# Fitting a helical minibinder to an RND transporter

Our target was a protein annotated as an RND transporter from Pseudomonadota, possibly a single domain of it. The site consisted mainly of strands and loops, with several methionines among charged residues.

Target sequence: MSTDTMRHAMTAATQSDSVPKVNGEIRKVDTDTGKITIRHGEIPNLEMPAMTMVFRVASPDILSKVKTGDQVLFTAEKSNGALTVTSIELLPQK

Starting minibinder, 66 residues: SAYERFARAKTNEIRYLMRRYGLRSGRVQKAFEAFLYMVRNTSSIEALRPTFESVMRMIERAIRAQ

Co-folded model of the target and the binder:
């Protein structure tokens, strides 16, 4: 197993999404502060266990896509010391 | 405020248990960091309680693993 194999896999992941997608349920959307509270599964890239957490959003668009109670698949990163949702998509009704 | 008293009490409880049982694992430390982040970023006991309970379950598991 060499760096070429690692680089190739990273390139493919980077093209679509660079971090793993995580299941969650939206608990609160706060448009005044630009934050969402999500009850989420494990977030491997943050080494975060399943818990309920508050996140900022990378783009205001994300706040408008969701409402309390929505089941979602999302990605998150730590940006400038803040937990930040970088992408989000609604899942079919559970 | 009731929130501030709740958050302080739970923070102290987690810190005490981590010190008392020497819990230095990265996973427990990350969970506590996440809890502290939540404390600073909510004002709702209702929102904070599930996060606290998750940390406590991890602490209990870590203690048993020693």
């Amino acid at each position: 197993m060499s760096t070429d194999t690692m680089r190739h896999a990273m390139t493919a992941a980077t093209q679509s999404d660079s971090v793993p997608k995580v299941n969650g349920e939206i608990r609160k959307v706060d448009t005044d502060t630009g934050k969402i509270t999500i009850r989420h599964g494990e977030i491997p890239n943050l080494e975060m266990p399943a818990m309920t957490m508050v996140f900022r959003v990378a783009s205001p668009d994300i706040l408008s896509k969701v409402k309390t109670g929505d089941q979602v698949l999302f990605t998150a990163e730590k940006s400038n010391g803040a937990l930040t949702v970088t992408s989000i998509e609604l899942l079919p009704q559970k | 405020s009731a929130y501030e008293r709740f958050a302080r009490a739970k923070t102290n409880e987690i810190r005490y248990l981590m010190r008392r049982y020497g819990l230095r694992s990265g996973r427990v430390q990350k969970a506590f960091e996440a809890f502290l982040y939540m404390v600073r970023n909510t004002s709702s006991i209702e929102a904070l309680r599930p996060t606290f309970e998750s940390v406590m379950r991890m602490i209990e598991r870590a203690i048993r693993a020693q």

Every structure and binding effect here was predicted by computer, and none came from an experiment. At each step, a script mutated the best design so far, which I will call the parent.

## Around the target's methionines

Step 1 was K30L, in the binder's second helix. Its predicted effect was a looser hold on the target. Binder Lys30 had rested against target Glu47 and formed a salt bridge with it, whereas the leucine variant could not be placed reliably. Leucine offers a carboxylate no polar partner, which may explain the loss. Lysine stayed.

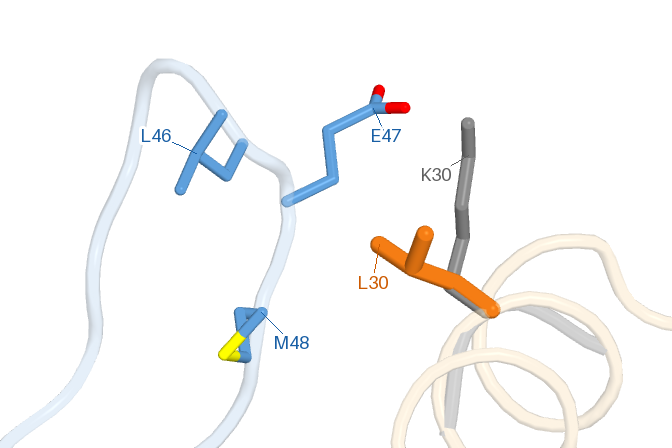
K30L laid onto the parent's pose near target Leu46, Glu47 and Met48, with the old side chain gray, the new one orange and target residues blue. The close-ups each come from a single predicted structure, whose polar contacts are dashed; the text counts only contacts that most of the models share.

In step 2, M38F left the modelled hold looser than the parent's. Binder Met38, also in helix 2, had lain against target Met53 and Val54. No dependable pose emerged with phenylalanine, so I can only suggest that a rigid ring fitted less easily than a flexible chain. The parent stood.

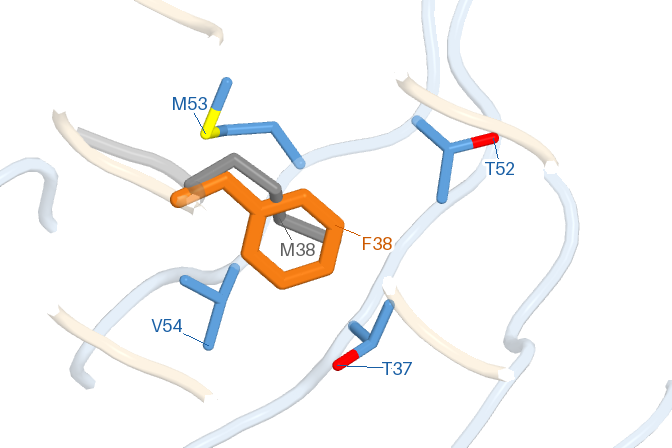
M38F beside target Thr52, Met53 and Val54.

Step 3 gave the S54W variant, predicted to associate far less readily than the parent. In helix 3, the binder's small Ser54 had sat against target Met51. The variant's placement was uncertain, plausibly because tryptophan needed more room than this close approach allowed. It was dropped.

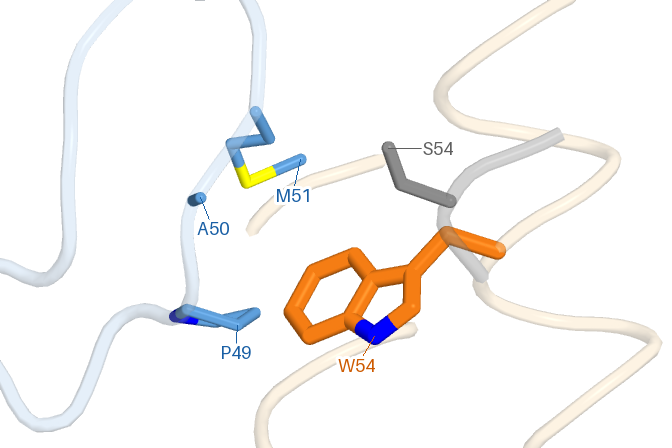
S54W near target Pro49, Ala50 and Met51.

## Along the face of helix 2

Step 4 was Y37I, and the predicted effect was a far tighter hold. Binder Tyr37 had touched target Met53, Ala82 and Leu83, with a hydrogen bond to the Leu83 backbone. Isoleucine gave up that bond and settled against target Lys78 and Leu83.

Contacts also appeared along the helix: binder Ala31 reached target Met51, binder Ala34 reached target Met48, and binder Asn41 made a backbone hydrogen bond to target Lys35. My inference is that removing the large ring let the whole helix seat better. This variant became the parent.

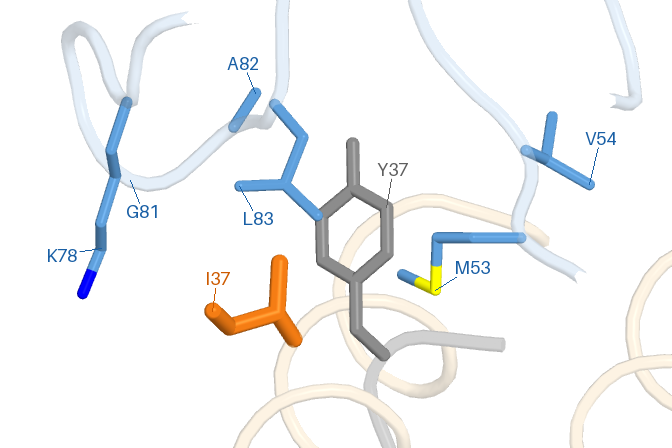
Y37I among target Met53, Lys78, Ala82 and Leu83.

In step 5, G26R+N41M+M58I left the computed hold tighter than the parent's. Binder Gly26 had made no lasting contact, while arginine formed a salt bridge with target Glu47. Binder Met41 lost the asparagine's hydrogen bonds to target Arg56 and the Gly81 backbone, but kept the contacts with Lys35 and Ala82 and added nonpolar packing against Phe55 and Leu83. Binder Ile58 lay on target Pro49, as methionine had.

Elsewhere, binder Arg27 paired with target Glu42 and binder Thr51 leaned on target Met53, while binder Ala31 eased off target Met51. Both charge pairing and nonpolar burial could have helped, and no single mutation can take the credit. All three were carried forward.

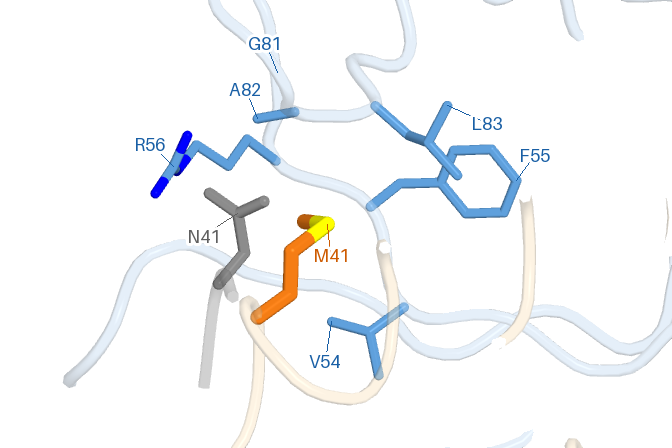
N41M near target Phe55, Arg56, Gly81, Ala82 and Leu83.

The step 6 variant, K30Y+M41D+P50T, was expected to associate far less readily than the parent. Binder Tyr30 still touched target Glu47, without a salt bridge, and binder Thr50 touched target Thr52 as proline had. Binder Asp41, however, lost the packing against target Phe55, Ala82 and Leu83 and only grazed Lys35. Binder Ala34, Ile37 and Thr51 also lost contact with target Met48, Lys78 and Met53, respectively.

I suspect the charge placed beside a nonpolar patch, although this step did not isolate it. None of these mutations was kept.

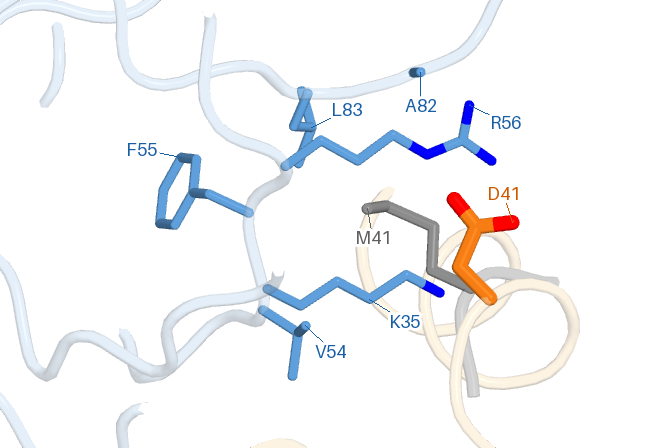
M41D near target Lys35, Phe55, Ala82 and Leu83.

Step 7 was A31D, and its predicted effect was a far looser hold. Binder Ala31 had only brushed target Pro49 and Met51, yet with aspartate there was no trustworthy pose. A lightly touching position can still be demanding: a carboxylate here would probably have shed water without gaining a partner. Alanine remained.

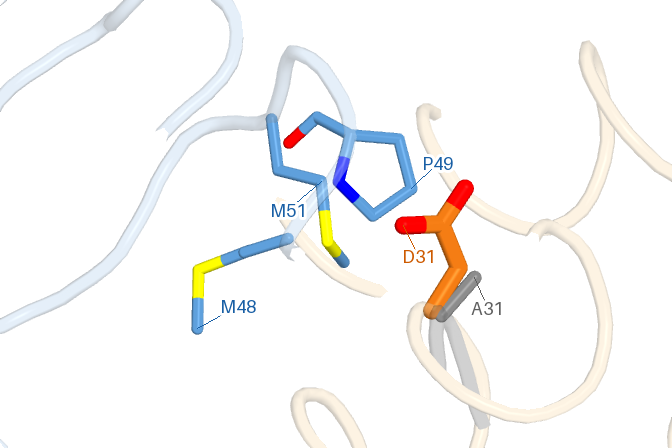
A31D laid onto the parent's pose beside target Met48, Pro49 and Met51.

In step 8, I37R+M41E+T51K left the modelled hold far looser than the parent's. Binder Ile37 had contacted target Lys78 and Leu83, binder Met41 had covered the patch around target Phe55, and binder Thr51 had engaged target Met53 and the Thr52 backbone. All three became charged, and the complex could not be modelled with confidence. Repulsion from target Lys78 or lost nonpolar packing might have contributed, but the effects could not be separated. The set was discarded.

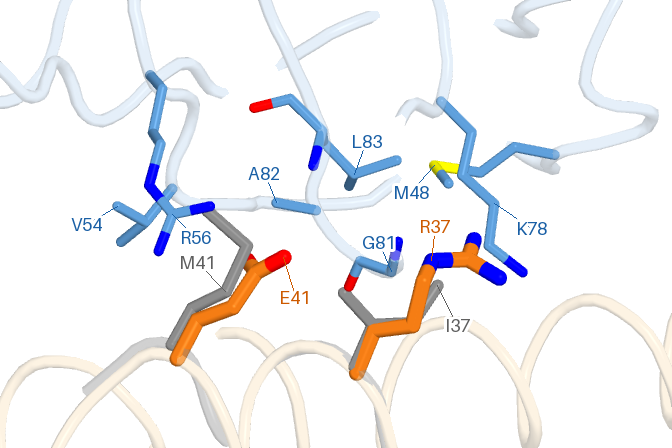
I37R+M41E laid onto the parent's pose near target Arg56, Lys78, Ala82 and Leu83.

## The backbone of the target's strand

Step 9 gave the M38N variant, predicted to associate more readily than the parent. Binder Asn38 kept the methionine's contacts with target Met53 and Val54 and added a hydrogen bond to the Val54 backbone. Binder Thr42 also came to rest on that valine, while binder Pro50 and Thr51 lost their packing against target Thr52 and Met53, respectively.

An exposed strand backbone offers polar groups that a short amide can satisfy and that neither methionine nor phenylalanine serves well. That seems the likeliest explanation. This became the parent.

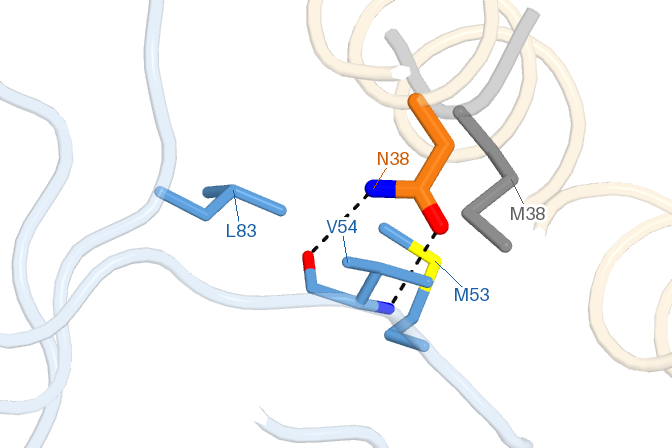
M38N beside target Met53, Val54 and Leu83.

Step 10 was T51S, and the predicted hold was neither tighter nor looser. Binder Thr51 had hydrogen-bonded to the backbone of target Thr52, and serine bonded there through its own backbone. Binder Ala31 and Pro50 regained packing on target Met51 and Thr52, respectively, without evident benefit. The threonine's methyl group appeared dispensable, but the parent was retained.

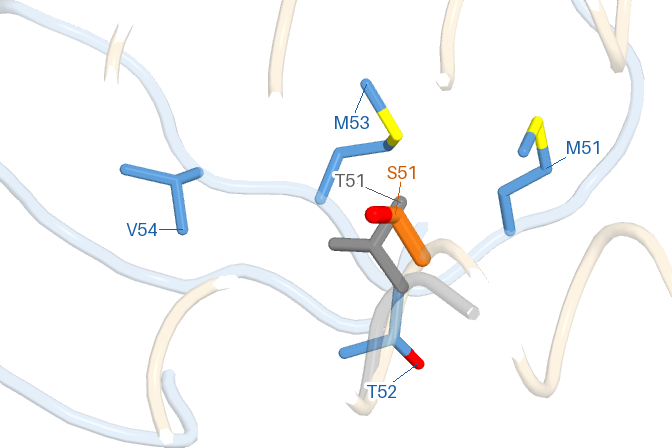
T51S alongside target Met51, Thr52, Met53 and Val54.

## The charged rim

In step 11, R27L left the computed hold about as it was in the parent. Binder Arg27, in helix 2, had paired with target Glu42 and lain against Pro49, whereas leucine merely skimmed the proline. The contacts do not explain why this cost so little, though salt bridges exposed to water often contribute only modestly. Arginine stayed.

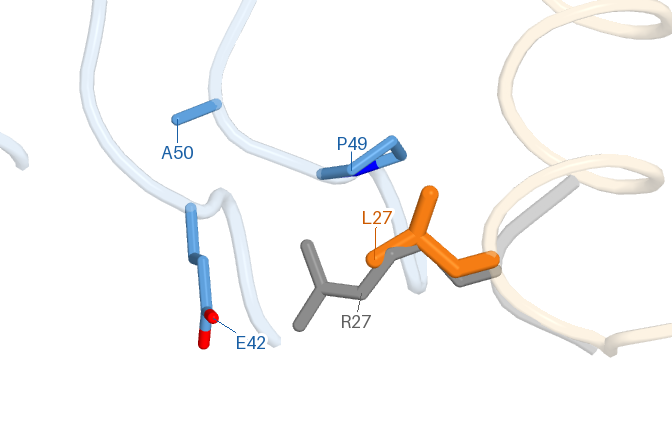
R27L near target Glu42, Pro49 and Ala50.

The step 12 variant, I37D, was expected to associate about as readily as the parent. Binder Asp37 still touched target Leu83, and it replaced the isoleucine's packing against target Lys78 with a salt bridge. Binder Glu33 paired with the same lysine. Meanwhile binder Ala31 gained contact with target Met51, and binder Thr42 lost target Val54.

Charge pairing apparently made up for lost packing, which suggests that compactness mattered more here than hydrophobicity. Isoleucine was retained.

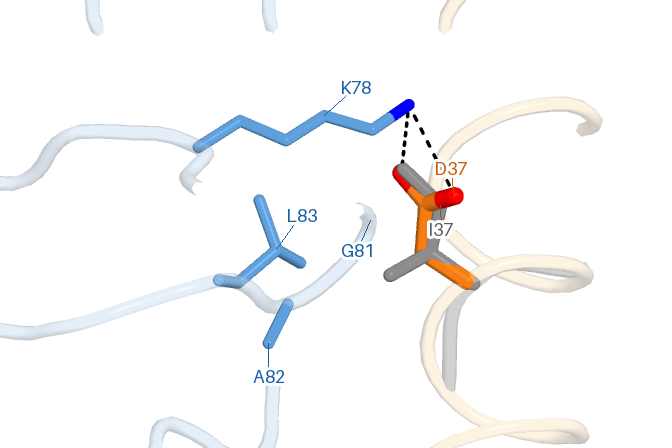
I37D beside target Lys78, Gly81, Ala82 and Leu83.

Step 13 was P50E, with no clear effect on the predicted hold. Binder Pro50, in helix 3, had hardly reached target Thr52. Glutamate formed a salt bridge with the target's Arg27, and binder Glu46 paired with target Lys28. Perhaps these pairs only repaid the cost of ordering long side chains and removing their water. The mutation was not adopted.

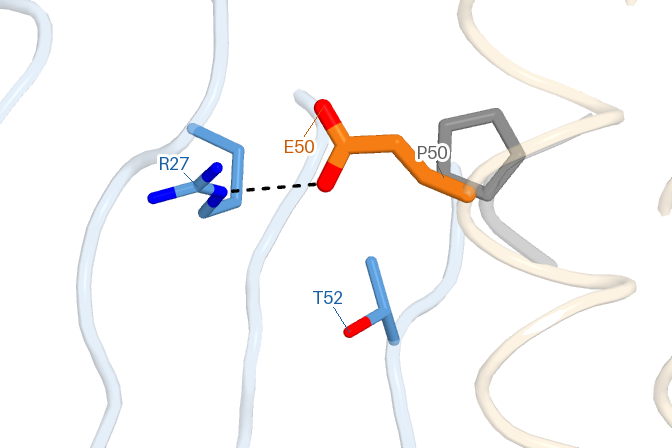
P50E with target Arg27 and Thr52.

## Helix 2 and its adjoining loop

In step 14, A34M left the modelled hold much the same as the parent's. Binder Ala34 had nestled among target Met48, Met51 and Met53. Methionine kept these neighbours and reached target Leu83, while binder Thr42 lost contact with target Val54. The flexible target methionines presumably made room, but the added bulk brought no net gain, and alanine stayed.

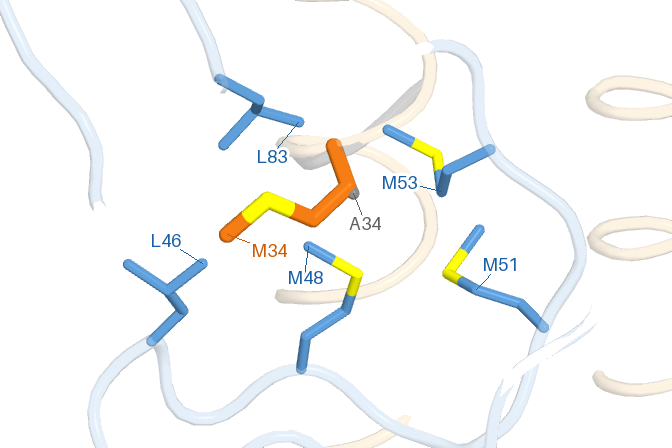
A34M among target Met48, Met51, Met53 and Leu83.

Step 15 tested K30Y alone, and the variant was predicted to associate about as readily as the parent. Binder Tyr30 stayed against target Glu47, exchanging the lysine's salt bridge for a hydrogen bond. Unlike leucine, tyrosine offered a polar partner, although binder Arg26, absent in step 1, may also have cushioned the change. This result made K30Y a less likely cause of the loss in step 6. Lysine was kept.

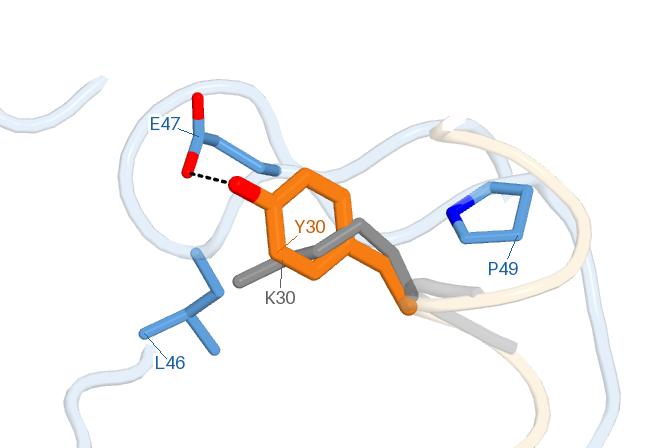
K30Y near target Leu46, Glu47 and Pro49.

Step 16 was T42V, and the predicted hold neither tightened nor loosened. In the loop after helix 2, binder Thr42 and its valine replacement both rested on target Val54. Their shapes are similar, so the hydroxyl probably mattered little. The parent was unchanged.

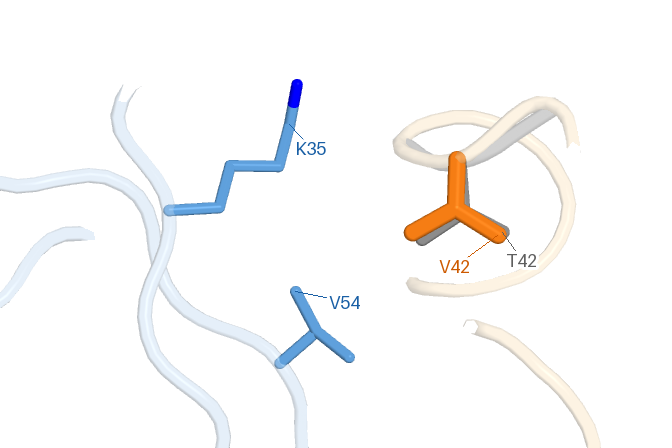
T42V beside target Lys35 and Val54.

## The whole interface

The best design overall came from step 9. It carried G26R+Y37I+M38N+N41M+M58I, had a confidently modelled interface, and was predicted to bind far better than the start.

Final sequence: SAYERFARAKTNEIRYLMRRYGLRSRRVQKAFEAFLINVRMTSSIEALRPTFESVMRIIERAIRAQ

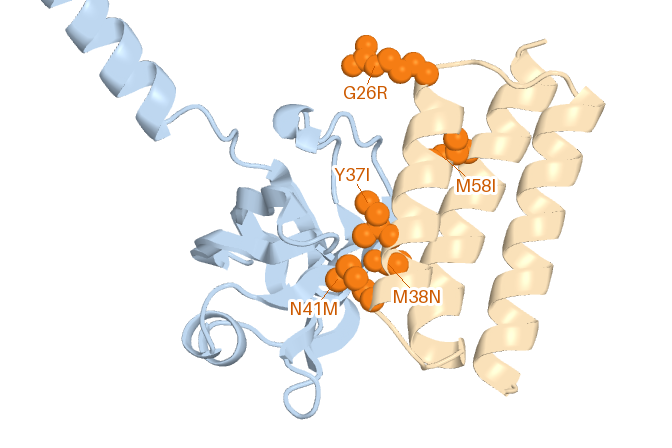
The whole final complex, with the target pale blue, the binder pale orange and side chains that differ from the start as orange spheres.

So what did this target want from a binder? Along helix 2, the predictions favored a compact residue at position 37, either isoleucine or aspartate, facing target Lys78 and Leu83. At binder position 38 they favored a short amide able to bond to the backbone of target Val54. Nonpolar Met41 on the binder appeared to suit target Phe55, Ala82 and Leu83, although that evidence came only from combined mutations.

They also favored polar partners for target Glu47: lysine or tyrosine at binder position 30, possibly helped by Arg26. Alanine or methionine at binder position 34 suited the target's methionines. Helix 3 met the backbone of target Thr52 through its small Thr51 and Ser54, and placed Ile58 against target Pro49.

The predictions argued against large rings at binder positions 37, 38 and 54, leucine at 30, aspartate at 31 and probably any acid at 41. Adding or removing outlying salt bridges, at binder positions 50 and 27, made little difference to predicted binding.